The binder covers a mostly helical surface of the HTH OST-type domain-containing protein from Parashewanella spongiae, where aromatic and aliphatic side chains lie among charged and polar ones. None of these binders has been made or assayed, so all structures and binding outcomes are predictions.

Target: MLLSIRLPTVYRNIAKSVRKLWFLRSSKIIHLLCDISEQSIENNGWVLLSTAGNIIKKQLPDELEHMKERYGHSSLKSLILASELFDVGEEKTPKGGKRVLFRLSDLGSTPDYS

Starting minibinder, with three helices and 71 residues: MTRRERMRRALEELLAIFEEEDPEDPIVRANIERTREYLADDNMSEARTALFEAGLRMMRRYRALMRAAAA

Structure prediction before any mutation:
């Protein structure tokens, strides 16, 4: 049952959202985050966001510089959450600070395509 | 069929979907350009393959929405 009876605006908004989601998911930043998580075998895919941020700054500085302009996100955490591709966790440090971790959700090992 | 072959086929179909869309839309043009860049790139991980295959499923649904909106 669709709630689309008031409807050209709803369809247009859905189409905008899908184009933007795909544009984000196909970005070099998201692809690099996927690769980083995939290589983190010993931590079950979990990676500190700060570690990934340093890697992105070194490998994709232009993507990081223009991240807000291109994708509408000013932090890696918000970008990751908007992609809907990653699990995100937080841990407290002994000094009372917080560390953010992420990992690729069970994307490549869950065969729900057929 | 190899992972690389599956990826190439998915990217080709994605490109065809985007080429059916409005070429005056800057996001559509950006998606076309990016898909062509990935077709030229032979560096494919398992995570990237899965991402593009899921993306193809999403874009097929998107194409269905666009066709319904045009009706």
């Amino acid at each position: 049952m669709l709630l689309s009876i008031r409807l050209p605006t709803v369809y247009r908004n859905i189409a905008k959202s899908v184009r933007k989601l795909w544009f984000l998911r196909s970005s070099k930043i998201i692809h690099l985050l996927c690769d980083i998580s995939e290589q983190s075998i010993e931590n079950n895919g979990w990676v500190l966001l700060s570690t990934a941020g340093n890697i992105i700054k070194k490998q994709l500085p232009d993507e990081l510089e223009h991240m807000k302009e291109r994708y509408g996100h000013s932090s890696l955490k918000s970008l990751i959450l908007a992609s809907e591709l990653f699990d995100v966790g937080e841990e407290k440090t002994p000094k009372g600070g917080k560390r953010v971790l992420f990992r690729l959700s069970d994307l490549g090992s869950t065969p729900d395509y057929s | 069929m190899t992972r690389r072959e599956r990826m190439r086929r998915a990217l080709e179909e994605l490109l065809a979907i985007f080429e059916e869309e409005d070429p005056e839309d800057p996001i559509v043009r950006a998606n076309i350009e990016r898909t062509r860049e990935y077709l030229a790139d032979d560096n494919m991980s398992e995570a990237r393959t899965a991402l593009f295959e899921a993306g193809l499923r999403m874009m097929r649904r998107y194409r269905a929405l666009m066709r319904a909106a045009a009706a």

Each round modifies the template, meaning the best design so far, and is compared with it.

## Round 1

Asparagine goes in place of Ile27, alanine of Glu46, phenylalanine of Ala54 and glutamine of Tyr62. Ile27 rests on target Arg19 and Tyr62 on target Ala15 and Val18, while the other two only graze the target. Predicted affinity decreases sharply, and no reliable pose emerges. Lost hydrophobic contact is plausible, but no single substitution can be blamed.

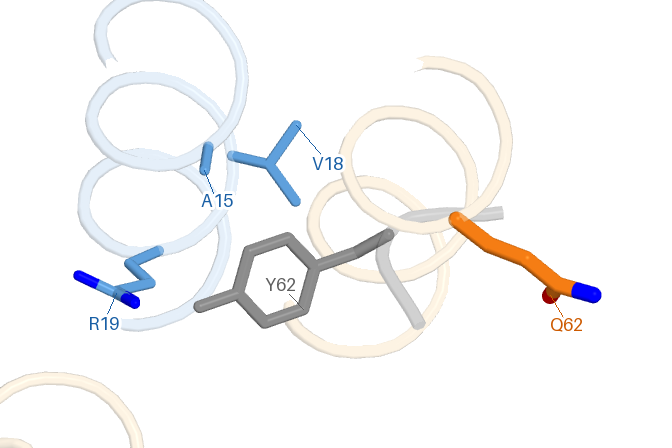
Glutamine (orange) in place of Tyr62 (gray), overlaid on the template's pose near target Ala15, Val18 and Arg19 (blue). In every panel, a dashed line is a polar contact in that particular model; the text counts only contacts that most of the models share.

## Round 2

Leucine goes in place of Asp25, which forms a salt bridge with target Arg19, and glycine in place of Arg57, which lies against target Tyr113. The variant comes out far behind in the prediction, with no dependable pose. Leucine cannot pair with a charge, and glycine may loosen helix 3.

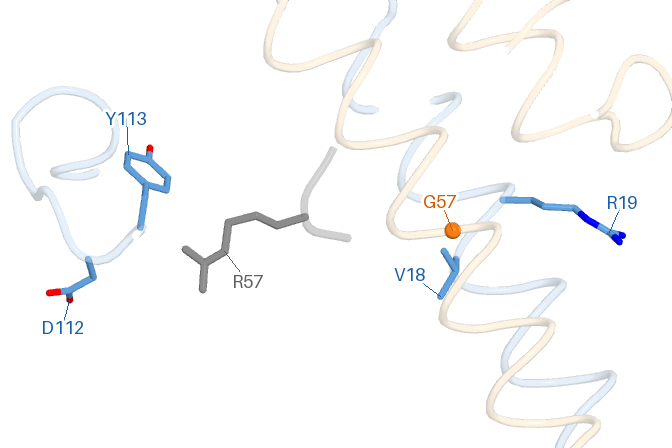
Glycine in place of Arg57, overlaid on the template's pose, with target Val18, Arg19, Asp112 and Tyr113.

## Round 3

This round puts histidine in place of Arg34 and methionine in place of Ala47. Arg34 hydrogen-bonds to the target's Phe23 backbone, Ser26 and Tyr71, while Ala47 touches target Cys34 and Glu38. The pair is predicted to bind more weakly. Its pose is uncertain, but histidine is probably too short to reproduce arginine's bonds.

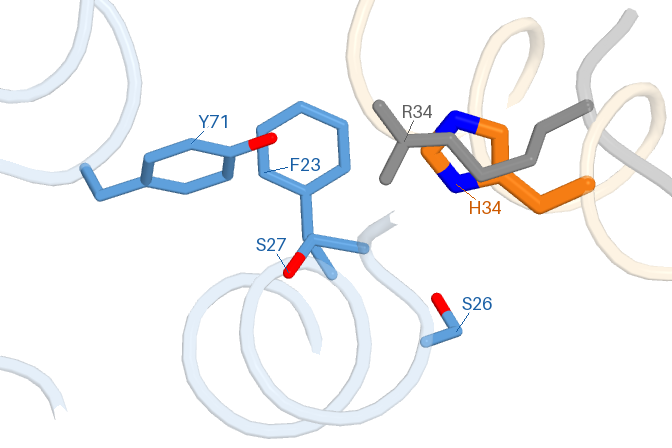
Histidine in place of Arg34, with target Phe23, Ser26, Ser27 and Tyr71.

## Round 4

Tryptophan goes in place of Tyr38, a helix 2 residue that hydrogen-bonds to the target's Ser26 backbone and His31. Predicted affinity increases, and this becomes the template. Trp38 keeps the backbone bond and lies against His31 without hydrogen-bonding to it, suggesting that a broader ring is worth more here than the lost bond.

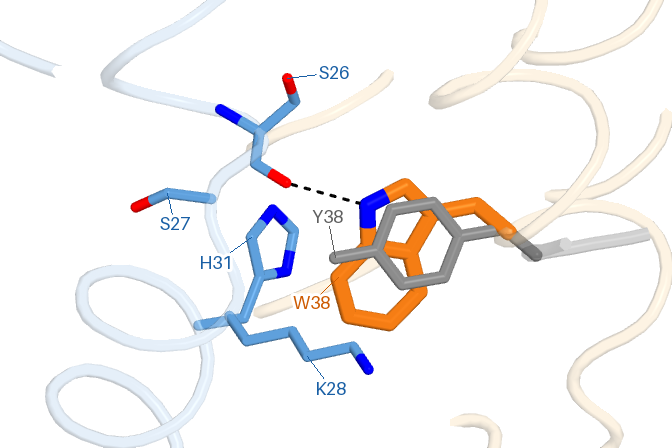
Tryptophan in place of Tyr38, with target Ser26, Ser27, Lys28 and His31.

## Round 5

Next is lysine in place of Asn31, which touches target Trp22 from helix 2. This is expected to be a much weaker binder. No convincing pose is available, though repulsion from nearby target Arg19 is a possible cause.

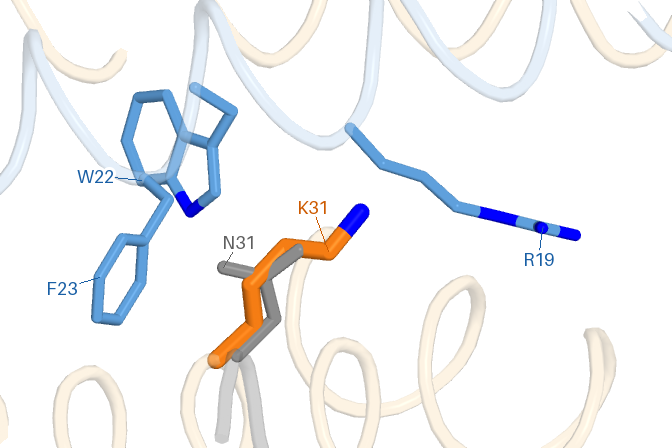
Lysine in place of Asn31, overlaid on the template's pose, with target Arg19, Trp22 and Phe23.

## Round 6

Leucine goes in place of Phe52, which spans target Trp22 and His31 from helix 3. Predicted affinity decreases. Leu52 reaches only Trp22, so the larger ring seems necessary to cover both.

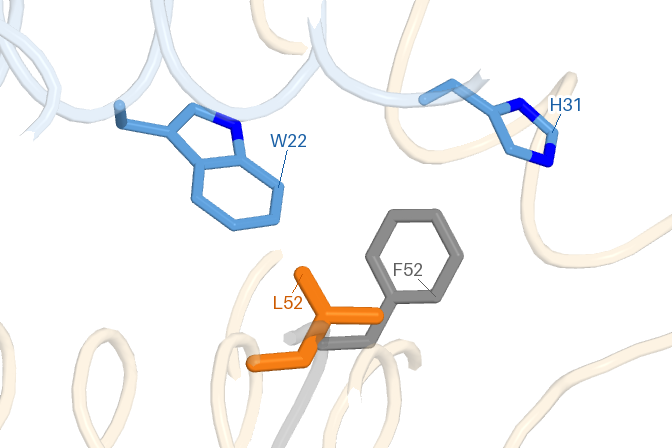
Leucine in place of Phe52, with target Trp22 and His31.

## Round 7

Isoleucine goes in place of Arg34, aspartate of Glu46, arginine of Ala54 and alanine of Met66. Arg34 holds its hydrogen-bond network, Glu46 bonds through its backbone to target Glu38, Ala54 has no stable contact, and Met66 brushes target Tyr11 and Ala15.

The variant comes out behind in the prediction. Ile34 merely touches target Ser26, Asp46 loses contact, and Arg54 sits near the like-charged target Arg25. Binder Asp25 also loses its salt bridge. Any of these could contribute.

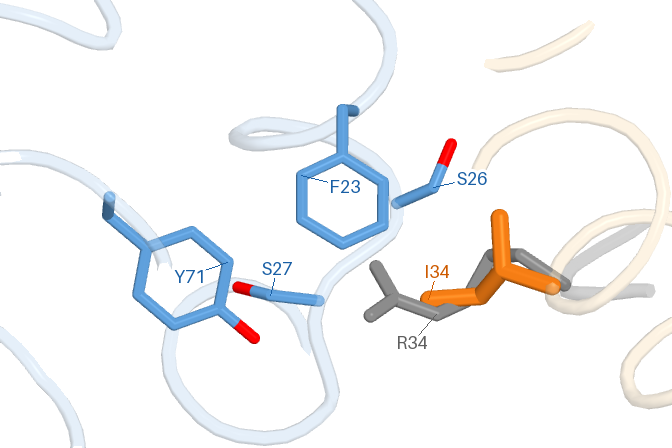
Isoleucine in place of Arg34, with target Phe23, Ser26, Ser27 and Tyr71.

## Round 8

Methionine goes in place of Val28, which leans on target Arg19. Predicted affinity is essentially unchanged, so the template stays. Met28 makes the same contact, and Arg19 trades a salt bridge with binder Glu21 for one with binder Asp22, apparently an even exchange.

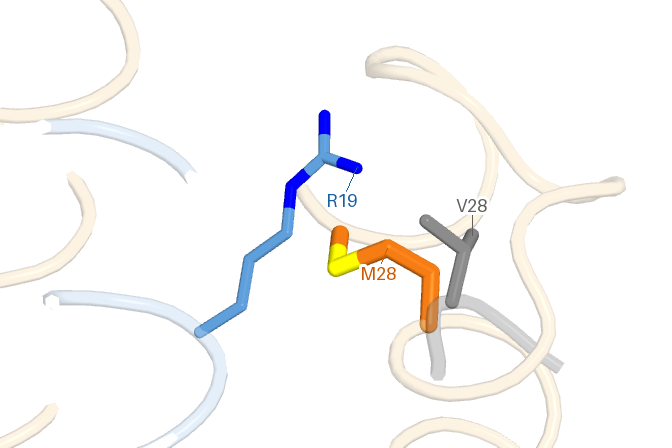
Methionine in place of Val28, with target Arg19.

## Round 9

Here the substitution is tryptophan in place of Arg34, the hydrogen-bond partner of target Phe23, Ser26 and Tyr71. The variant is predicted to bind far more weakly and has no trustworthy pose. A rigid indole with one donor probably cannot serve the same cluster of acceptors.

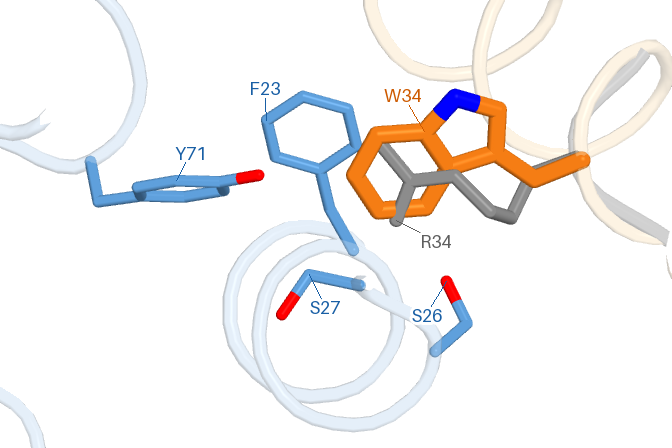
Tryptophan in place of Arg34, with target Phe23, Ser26, Ser27 and Tyr71.

## Round 10

Valine goes in place of Thr49, a helix 3 residue without lasting target contact. It comes out ahead in the prediction and joins the template. Val49 makes no lasting contact either, so the interface does not explain the gain. Better packing within the binder is one possibility.

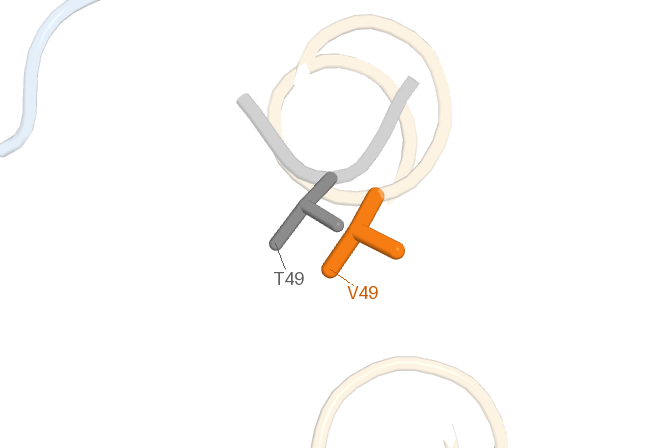
Valine in place of Thr49, with no target residue close enough to show.

## Round 11

Serine goes in place of Phe52, the ring against target Trp22 and His31. A weaker binder is expected. Ser52 hardly reaches Trp22, and binder Arg48 loses its salt bridge with target Asp35. Binder Trp38 now touches Trp22, but apparently cannot make up for the missing ring.

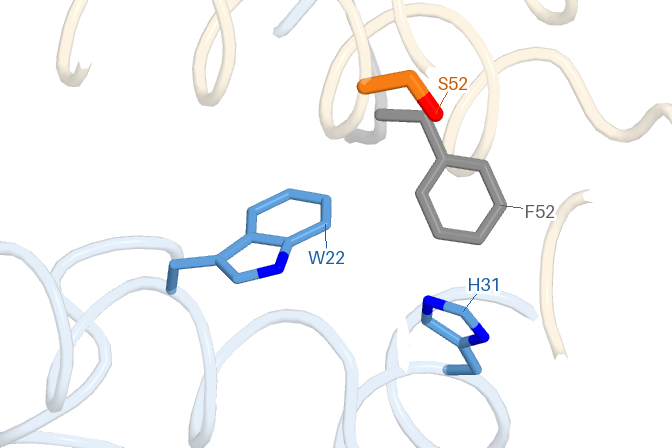
Serine in place of Phe52, with target Trp22 and His31.

## Round 12

Leucine goes in place of Ala30, which touches target Phe23, and lysine in place of Arg61, which has no persistent target contact. The variant is predicted to bind more tightly, and both substitutions are kept. Leu30 stays on Phe23, Lys61 stays clear, and binder Asn31 and Arg34 gain contact with target Phe23 and Trp22, respectively. Snugger packing around those rings may help, though neither substitution is tested alone.

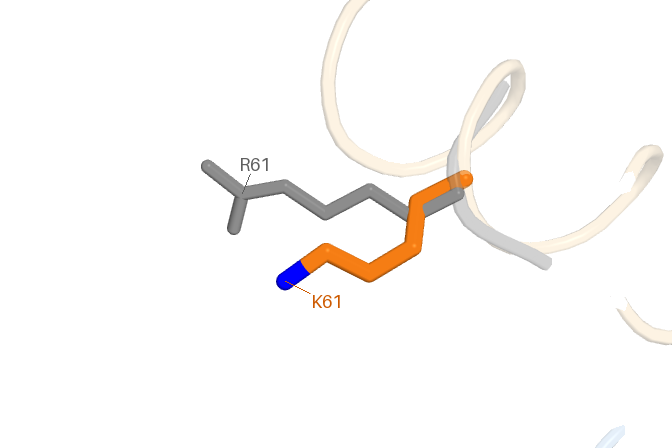
Lysine in place of Arg61, with no target residue close enough to show.

## Round 13

Lysine in place of Asn31 is tried on the current template, where the asparagine bonds to the target's Arg19 backbone and touches its Trp22 and Phe23. Predicted affinity decreases steeply. Lys31 still meets both rings but brings positive charge close to Arg19, which loses its packing against binder Glu21, Ile27 and Val28. Where the charge lands is the likely problem.

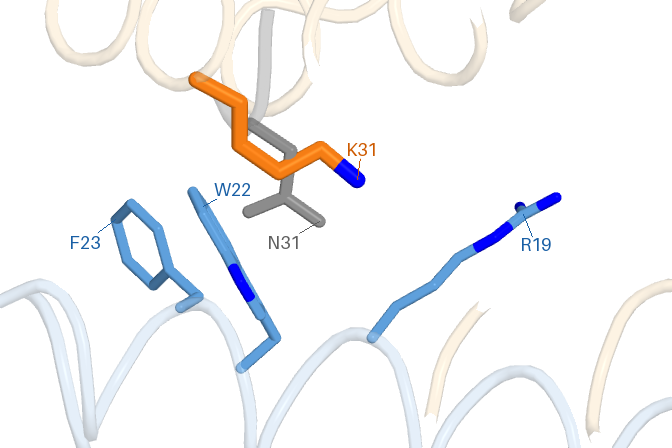
Lysine in place of Asn31, with target Arg19, Trp22 and Phe23.

## Round 14

Glutamate goes in place of both Leu30 and Ala47, histidine of Arg34 and isoleucine of Ala69. Leu30 covers target Phe23, Arg34 supplies its network, Ala47's backbone bonds to target Glu38, and Ala69 meets target Tyr11. The variant comes out far behind in the prediction, without a credible pose. Shortening residue 34 and putting charge beside Phe23 are both suspects.

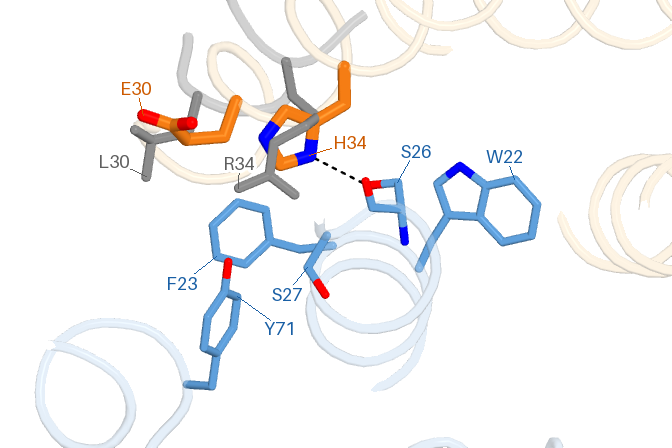
Histidine in place of Arg34 and glutamate in place of Leu30, with target Trp22, Phe23, Ser26 and Tyr71.

## Round 15

Tyrosine goes in place of Phe18, which rests on target Trp22 from helix 1. This is expected to be a far weaker binder. Tyr18 adds a hydrogen bond to Trp22, but binder Asn31 and Arg34 lose contact with that ring. In this template, accommodating the hydroxyl may cost more than its bond returns.

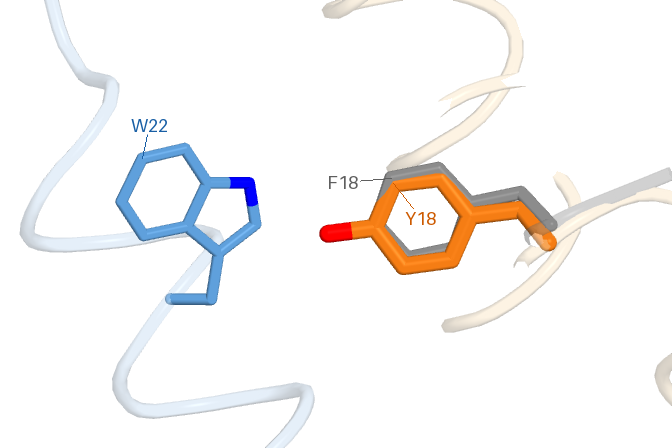
Tyrosine in place of Phe18, with target Trp22.

## Round 16

Methionine goes in place of Glu21, threonine of Ile27, glycine of Leu30 and leucine of Ala70. Glu21 pairs with target Arg19, Ile27 touches target Arg19 and Phe23, Leu30 also covers Phe23, and Ala70 has no regular partner.

Predicted affinity decreases greatly. Met21 and Thr27 still touch Arg19, but the salt bridge is gone, Thr27 leaves Phe23 and Gly30 only skims it. Leu70 adds no contact. Uncovering Phe23 and losing the charge pair probably both matter.

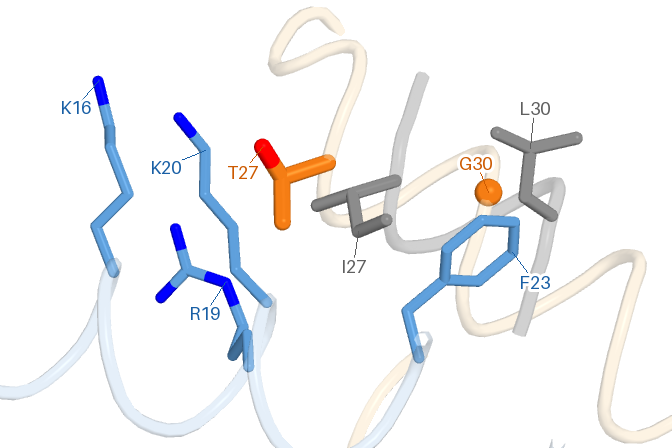
Threonine in place of Ile27 and glycine in place of Leu30, with target Lys16, Arg19, Lys20 and Phe23.

## Round 17

Tyrosine goes in place of Phe18, arginine of Asn31, alanine of Glu33 and serine of Arg34. Phe18 and Asn31 touch target Trp22, Glu33 has no stable contact, and Arg34 bonds to target Phe23, Ser26 and Tyr71. The combination is predicted to bind more tightly and becomes the template.

The pose shifts, and Arg31 takes over the bonds to the target's Phe23 backbone, Ser26 and Tyr71, while Ser34 just brushes target Lys28. Tyr18 bonds to Trp22 and lies against Phe23. Binder Ile27 leaves target Arg19 for Arg70 and Tyr71. Relocating the arginine likely makes Arg34 dispensable, and the new pose may suit Tyr18, but the individual effects cannot be separated.

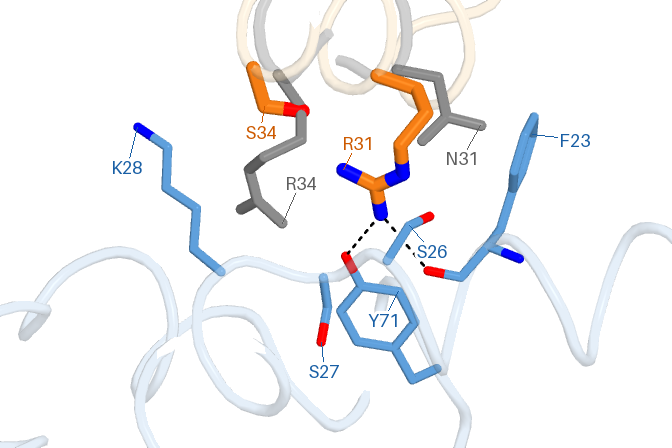
Arginine in place of Asn31 and serine in place of Arg34, with the old binder overlaid on the new pose near target Phe23, Ser26, Lys28 and Tyr71.

## What this target wants

The round 17 design is the best overall and comes out far ahead of the start in the prediction. It carries Tyr18, Leu30, Arg31, Ala33, Ser34, Trp38, Val49 and Lys61.

Final sequence: MTRRERMRRALEELLAIYEEEDPEDPIVRLRIASTREWLADDNMSEARVALFEAGLRMMRKYRALMRAAAA

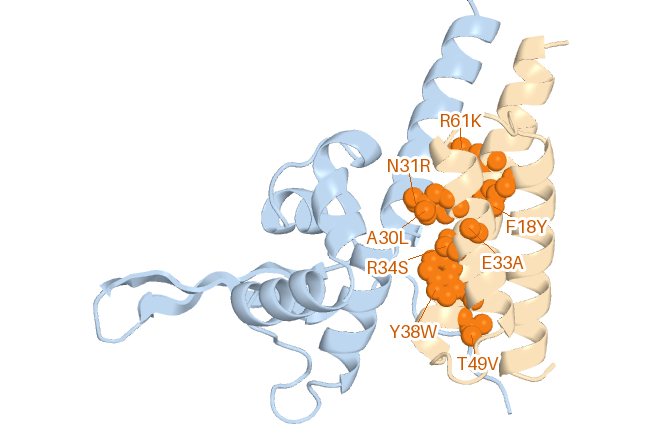
The final complex, with the target pale blue, the binder pale orange and side chains changed from the start as orange spheres.

The predictions favor hydrophobic cover for target Trp22, supplied by binder Leu14, Leu51, Phe52, Met58 and Met59, with large aromatics at 38 and 52 against target His31. They also favor a helix 2 arginine that reaches the target's Phe23 backbone, Ser26 and Tyr71, from position 34 or, in the shifted pose, 31. Aliphatic side chains suit binder positions 27 and 30. Around that core, binder Glu21 and Asp25 pair with target Arg19, Glu37 with target Lys28, and Arg48 with target Asp35.

The predictions disfavor shrinking Phe52, putting lysine at 31, and removing the helix 2 arginine without a replacement. Tyrosine at 18 is disfavored alone and appears in a favored design only alongside the helix 2 substitutions, so an added hydrogen bond should be weighed against the packing it displaces.